# Side-chain changes in a minibinder for an ImmA/IrrE family metallo-endopeptidase

The target, a bacterial ImmA/IrrE family metallo-endopeptidase: MVHYDQLLDFTNSLGVVVVEKRFKSNAQGFCKGNKIGINKDMLTVQKACILAEEVAHFILTVGNILDQTIINNRKQELLARQWAYQCLVPLDHIIKAHKLGISGRYDLADFLEVTEEFLQASIDRYTSKYGLFLKVDERYTIHFDPLRVIEVL

The starting design, a 66-residue minibinder: LEALKATARLFAYPFQLLIDSLNELVKIFTESGGKESAKIFRERLAEVQRRARESKEKFEREIAAQ

Predicted complex (target, then binder):
């Protein structure tokens, strides 16, 4: 499954233009107007993670508005990050990896086509949101610390 | 039931997640008195919903052309 290409298509369907360019700085991505810039020299999995984060911030955050509190700014950022995590590290794909016998952080991140850092951030968010485990359906429960899937046969 | 399944398939998972997040942000800022932020998120919600419908219609046209 091509994760980055699907995300590009989705981003374009939002009316947002993605441009890949070689950056002269250490920046990985940016958003200006309806354009998102992605550093051309990054690995595809890095591009996917950065694009998801930039789209999330473009849609789910507002800046420099006087009616915002510190608490609401934190909730805004949390929801933006959560959207990116749920897009690239969906719970049903964690279960799918288990069904395919995929284990370990490196192999799971490779299967999901994300960086290990992004995967860990996603797991941390799911732990904060759901607690130590989540019963997804009648057959599968996901434990988040450590990450493992328990199947009821 | 079949119409709900078709709508869910045409509502790409990222679109539905985005709509859910925007609905929550509208609620958060409306309840806290953040009128300008709530207005911005409400406008974005409407635009995302419109884009989701356009994506669904494009998919339907492509299916019909096959």
């Amino acid at each position: 499954m091509v994760h980055y290409d699907q995300l590009l298509d989705f981003t374009n369907s939002l009316g947002v233009v993605v441009v890949e360019k070689r950056f002269k700085s250490n920046a990985q991505g940016f958003c200006k107007g309806n354009k998102i810039g992605i550093n051309k020299d990054m690995l595809t999995v890095q591009k996917a993670c950065i694009l998801a984060e930039e789209v999330a911030h473009f849609i789910l955050t507002v800046g420099n508005i006087l009616d915002q509190t510190i608490i609401n700014n934190r909730k805004q950022e949390l929801l933006a990050r959560q959207w990116a995590y749920q897009c690239l590290v969906p719970l049903d794909h964690i279960i799918k990896a288990h069904k395919l016998g995929i284990s370990g952080r490196y192999d799971l991140a490779d299967f999901l086509e994300v960086t290990e850092e992004f995967l860990q951030a996603s797991i941390d968010r799911y732990t904060s949101k759901y607690g130590l485990f989540l019963k997804v359906d009648e057959r599968y429960t996901i434990h988040f610390d450590p990450l493992r899937v328990i199947e009821v046969l | 039931l079949e119409a709900l399944k078709a709508t869910a398939r045409l509502f790409a998972y990222p679109f539905q997640l985005l709509i859910d997040s925007l609905n929550e942000l509208v609620k958060i800022f409306t309840e806290s008195g953040g009128k300008e932020s709530a207005k911005i998120f409400r406008e974005r919600l409407a635009e995302v919903q419109r884009r989701a419908r356009e994506s669904k219609e494009k998919f339907e046209r492509e299916i019909a052309a096959q």

The binder lays two helices against a largely helical site. Its first helix covers a hydrophobic patch formed by target Phe10, Leu14, Ile59, Leu60 and Trp83, then continues toward target Leu79 and Asn72. Its second helix meets the target loop running from Thr61 to Gln68.

Every structure and effect described here comes from prediction, and no binding was measured. Each variant is made from, and compared with, the baseline, meaning the best design so far.

## Leucine 18 to phenylalanine

Changing leucine 18 to phenylalanine brings a large predicted loss, and the baseline stays. In the first helix, Leu18 sits against target Leu14, Ile59, Leu60 and Trp83. The variant cannot be placed on the target with confidence, so there are no new contacts to examine. The larger ring may be hard to accommodate in this particular binder sequence.

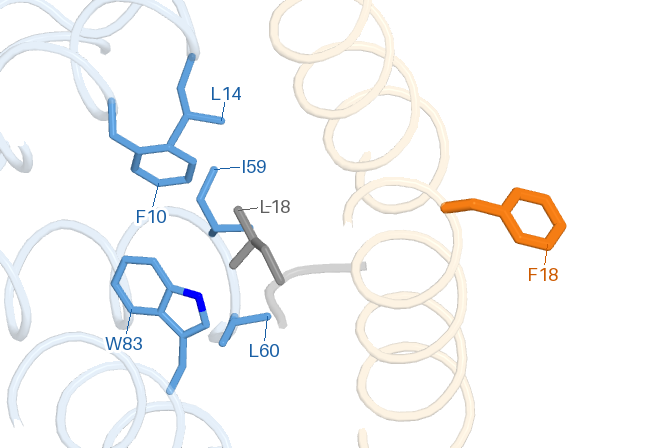
Leucine 18 to phenylalanine, laid onto the earlier pose, with the old side chain gray, the new one orange, and target Phe10, Leu14, Ile59, Leu60 and Trp83 blue. These views use one predicted model apiece and draw its polar contacts as dashes; a bond that most other predictions lack is treated as absent in the text.

## Leucine 25 to tyrosine

With leucine 25 changed to tyrosine, predicted affinity is lower, so leucine remains. This first-helix residue touches target Leu60, Gln76 and Leu79. Tyrosine trades Gln76 for Ile71 and hydrogen-bonds to the Leu60 backbone, but binder Glu24, Ile28 and Phe29 lose their hold on target Leu79, Lys75 and Gln68, respectively. The bulky ring seems to disturb its neighbors more than the new contacts can repay.

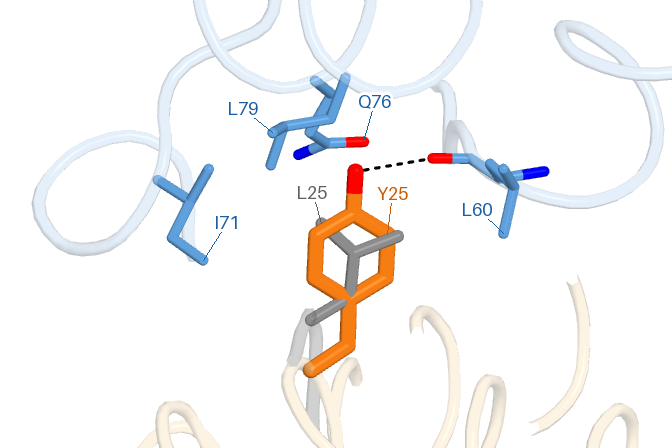
Leucine 25 to tyrosine, with target Leu60, Ile71, Gln76 and Leu79.

## Threonine 7 to lysine

The variant with threonine 7 changed to lysine scores above the baseline and replaces it. Thr7, early in the first helix, has no lasting contact with the target. Lysine just reaches target Asp9, while binder Leu10 picks up target Gln6 and binder Pro14 packs against target Trp83. A long, positive side chain near an acid plausibly helps settle this end of the helix.

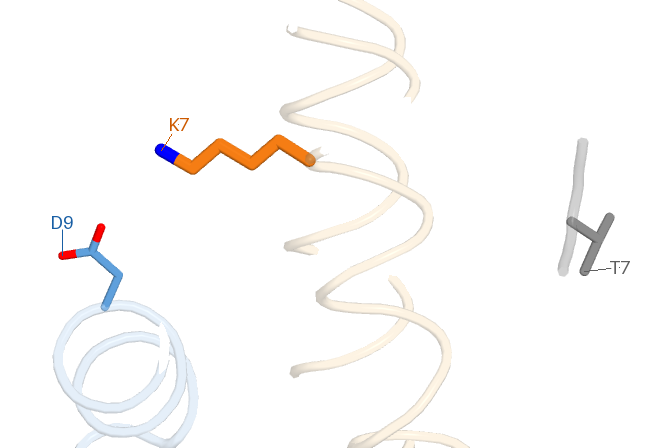
Threonine 7 to lysine beside target Asp9, with the old binder laid onto the new pose.

## Serine 32 to asparagine

Changing serine 32 to asparagine leaves predicted affinity about level, and serine stays. At the end of the first helix, Ser32 hydrogen-bonds to target Asn72, whereas asparagine only grazes it. That peripheral bond appears to contribute little, perhaps because water can replace it.

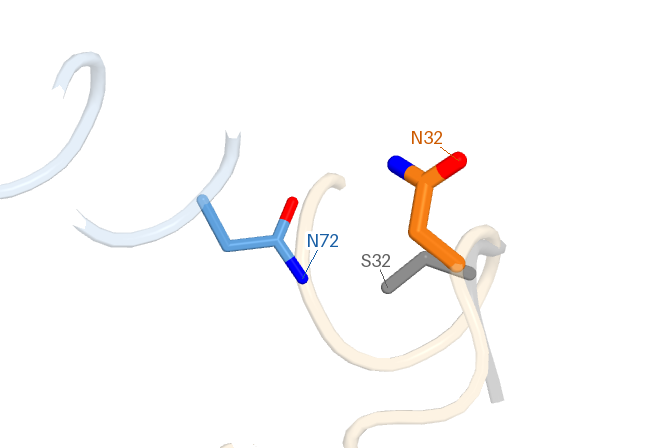
Serine 32 to asparagine, with target Asn72.

## Phenylalanine 15 to tyrosine

The calculation is indifferent to changing phenylalanine 15 to tyrosine, so the baseline holds. Both rings lie against target Phe10 and Leu14. Tyrosine adds hydrogen bonds to the side chain and backbone of target Ser13, and binder Arg51 also bonds to that backbone. Polar groups must shed water to pair up, which may cancel the benefit.

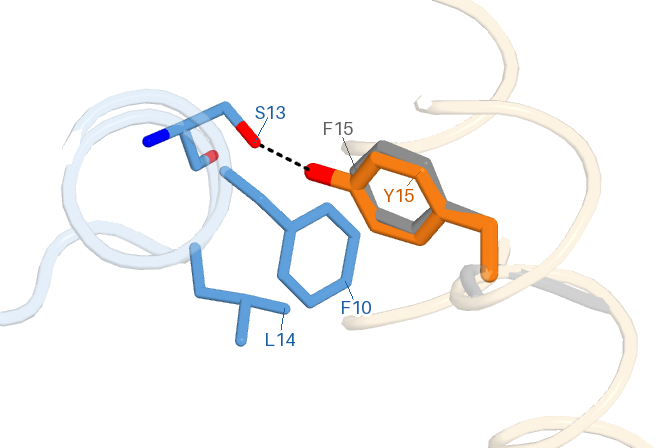
Phenylalanine 15 to tyrosine, with target Phe10, Ser13 and Leu14.

## Glutamate 36 to aspartate

Glutamate 36 to aspartate gives neither a predicted gain nor a loss, and is not kept. Near the start of the second helix, either residue makes a backbone hydrogen bond to target Asp67 and puts a negative charge close to it. Shortening the side chain alters neither feature.

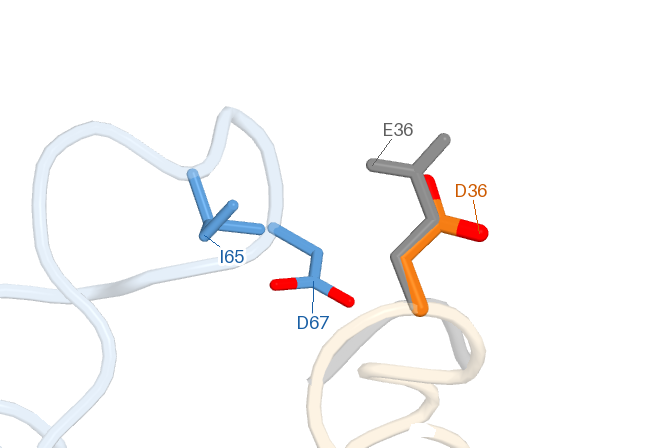
Glutamate 36 to aspartate, with target Ile65 and Asp67.

## Arginine 44 to lysine

With arginine 44 changed to lysine, the variant scores about even with the baseline, which stands. From the second helix, Arg44 hydrogen-bonds to the backbone of target Phe58, Ile59 and Thr61. Lysine retains only the bond to Phe58, along with the packing against Ile59. A long, positive side chain may be enough where this target helix ends.

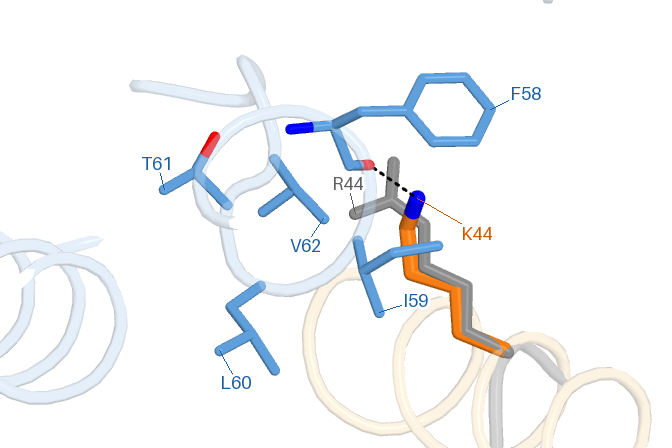
Arginine 44 to lysine, with target Phe58, Ile59, Leu60, Thr61 and Val62.

## Glutamate 36 to proline

Changing glutamate 36 to proline is strongly disfavored by the calculation and is dropped. The binder adopts a different pose, in which residue 36 leaves target Asp67 and lands on target Phe10. Proline restricts the backbone and has no amide hydrogen, so it may distort the stretch that normally meets the target loop.

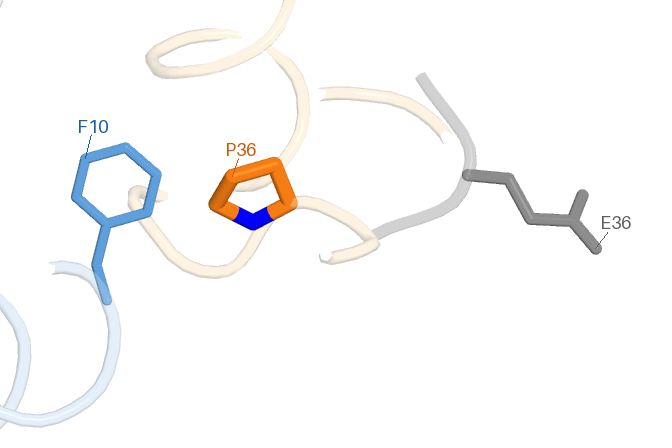
Glutamate 36 to proline beside target Phe10, with the old binder laid onto the new pose.

## Phenylalanine 29 to methionine

Predicted affinity hardly moves when phenylalanine 29 becomes methionine, and the baseline is retained. Late in the first helix, Phe29 rests on target Gln68 and Asn72. Methionine keeps Asn72 and exchanges Gln68 for Gln76. This polar surface does not seem to require a ring.

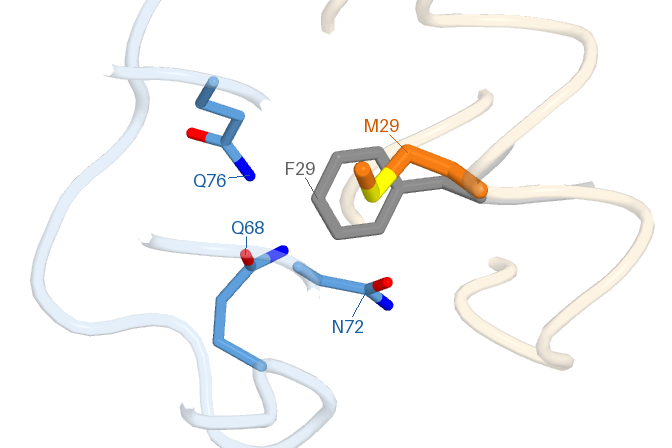
Phenylalanine 29 to methionine, with target Gln68, Asn72 and Gln76.

## Phenylalanine 29 to leucine

Phenylalanine 29 to leucine scores level with the baseline, so phenylalanine stays. Leucine touches target Asn72 but not Gln68, and binder Glu24 gains a salt bridge to target Lys75. Together with methionine, this suggests that hydrophobic side chains of several shapes serve here.

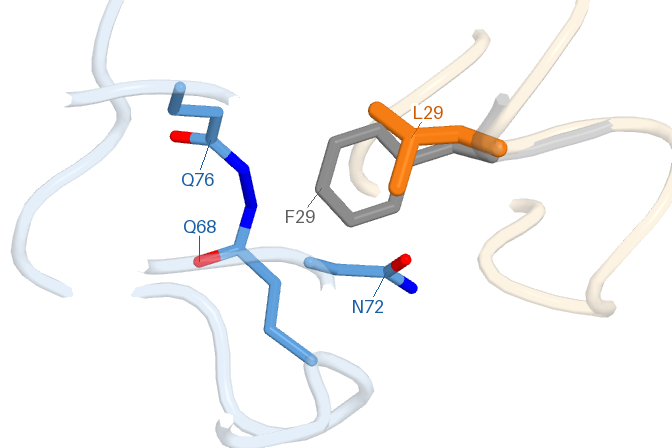
Phenylalanine 29 to leucine, with target Gln68, Asn72 and Gln76.

## Leucine 25 to phenylalanine and arginine 51 to alanine

Changing leucine 25 to phenylalanine and arginine 51 to alanine produces a large predicted loss, and neither is kept. Phe25 retains leucine's partners, but binder Glu24 loses target Leu79, and binder Phe29 moves from target Gln68 and Asn72 to Asp67. In the second helix, Ala51 gives up arginine's packing and hydrogen bond with target Leu14 and only brushes Ser13. The disturbed neighbors recall tyrosine at 25, though either change could be responsible.

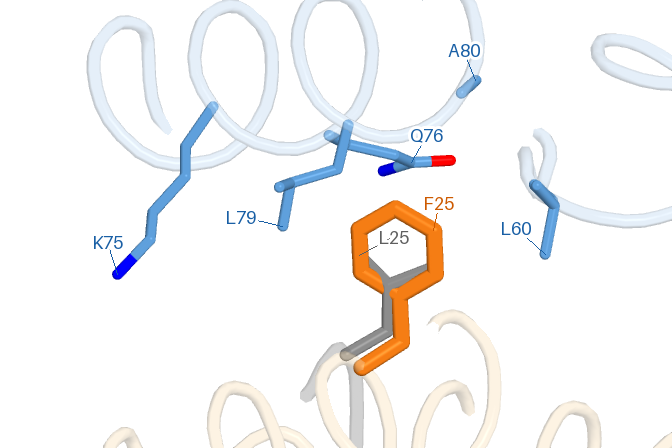
Leucine 25 to phenylalanine, with target Leu60, Lys75, Gln76, Leu79 and Ala80.

## Proline 14 to methionine and leucine 18 to phenylalanine

Proline 14 to methionine with leucine 18 to phenylalanine gives a predicted gain, and this variant becomes the baseline. Met14 keeps proline's contacts with target Phe10 and Trp83, including the backbone hydrogen bond, and adds Cys87. Phe18 gives up target Leu14 but reaches Val55 and Ala56 while holding Phe10, Ile59, Leu60 and Trp83. Binder Leu10 and Val48 also gain target Val2 and Ile59, respectively.

The pair appears to fill the hydrophobic patch more completely. Yet Phe18 alone is strongly disfavored in the starting design, so context matters. Removing a proline one helical turn away may let the ring settle, but Lys7 is now present too, and Met14 is never tested alone.

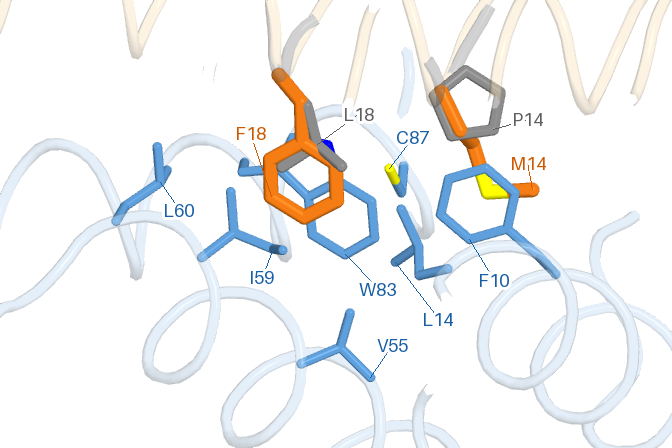
Proline 14 to methionine and leucine 18 to phenylalanine, with target Phe10, Leu14, Val55, Ile59, Leu60, Trp83 and Cys87.

## Isoleucine 40 to serine

When isoleucine 40 becomes serine, predicted affinity is much lower, and the change is discarded. Ile40 packs from the second helix against target Val62 and Ile65, while the small, polar serine finds no stable partner. The pose shifts, and distant binder Lys7 loses the salt bridge it makes to target Asp9 in the baseline. Hydrophobic contact with the loop probably helps hold the whole binder in position.

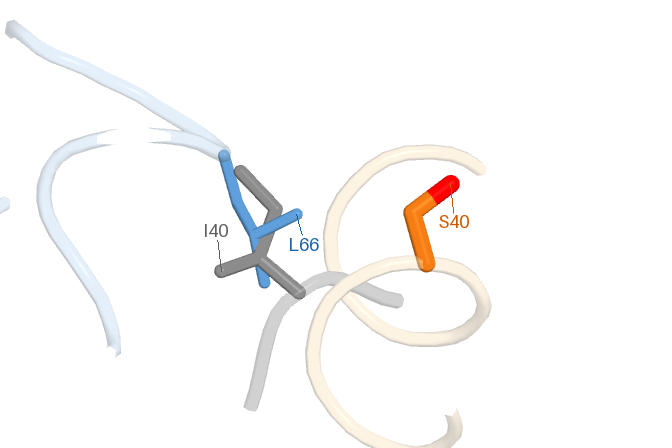
Isoleucine 40 to serine near target Leu66, with the old binder laid onto the new pose.

## Isoleucine 28 to glutamine

Changing isoleucine 28 to glutamine is neutral in the calculation and is not carried forward. Both residues lean from the first helix onto target Lys75. Glutamine hydrogen-bonds to target Asn72 as binder Ser32 stops doing so, and binder Glu24 forms a salt bridge with Lys75. These exchanges seem to balance out.

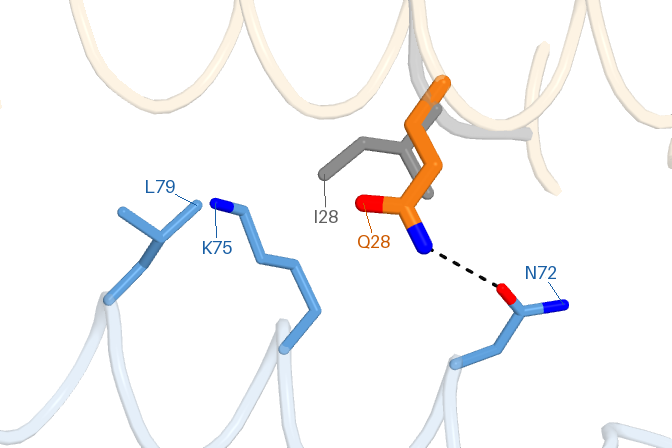
Isoleucine 28 to glutamine, with target Asn72, Lys75 and Leu79.

## Leucine 10 to methionine and isoleucine 28 to valine

The variant changing leucine 10 to methionine and isoleucine 28 to valine scores much like the baseline, which remains. Met10 covers target Val2 and Gln6 just as leucine does. The shorter Val28 only skims target Lys75 and Asn72, while binder Glu24 again pairs with Lys75. Both positions look tolerant, although opposing effects could cancel.

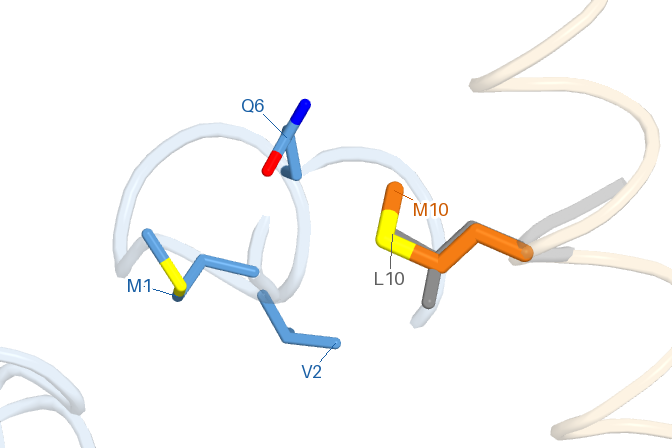
Leucine 10 to methionine, with target Met1, Val2 and Gln6.

## Tyrosine 13 to histidine and glutamate 36 to lysine

Tyrosine 13 to histidine with glutamate 36 to lysine makes no clear predicted difference, so neither is adopted. In the first helix, His13 loses tyrosine's packing and hydrogen bond with target Gln86. Lys36 gives up glutamate's contact with target Ile65 and its backbone bond to Asp67, which it now touches only lightly. The contacts do not explain why these losses cost so little. They do suggest that proline's effect at 36 goes beyond a missing hydrogen bond.

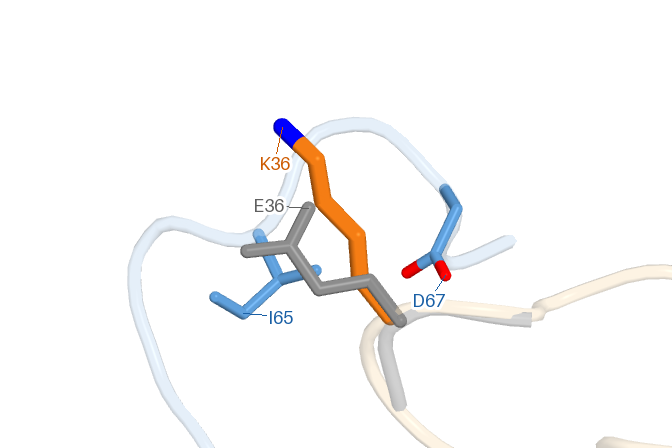
Glutamate 36 to lysine, with target Ile65 and Asp67.

## The final design and what this target wants

The best design overall: LEALKAKARLFAYMFQLFIDSLNELVKIFTESGGKESAKIFRERLAEVQRRARESKEKFEREIAAQ

It carries threonine 7 to lysine, proline 14 to methionine and leucine 18 to phenylalanine. It scores far above the starting design, and its interface is predicted with confidence.

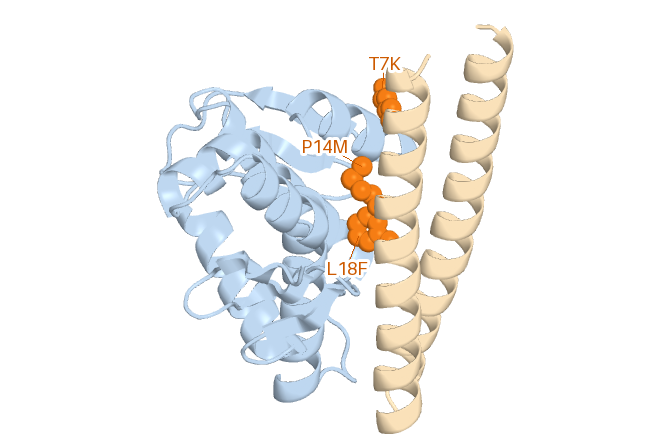
The whole final complex, with the target pale blue, the binder pale orange, and side chains that differ from the start as orange spheres.

The predictions favor a well-filled hydrophobic center, with binder Met14 and Phe18 together on the patch around target Phe10, Ile59, Leu60 and Trp83. They also favor lysine at binder position 7 near target Asp9, leucine at 25 against target Leu60 and Leu79, and a hydrophobic side chain such as isoleucine at 40 on target Val62 and Ile65. Binder Leu17, Leu22, Ser37 and Phe41 also carry contacts, but no variant tests them.

Elsewhere on the binder, the calculation accepts either aromatic residue tried at 15, a polar or hydrophobic residue at 28, several hydrophobic shapes at 29, and arginine or lysine at 44. Extra hydrogen bonds at the edges bring no clear predicted gain.

The predictions argue against proline at 36, serine at 40, tyrosine at 25, and Phe25 combined with Ala51. They also warn against introducing Phe18 on its own, since the ring is favored only in the company of Lys7 and Met14.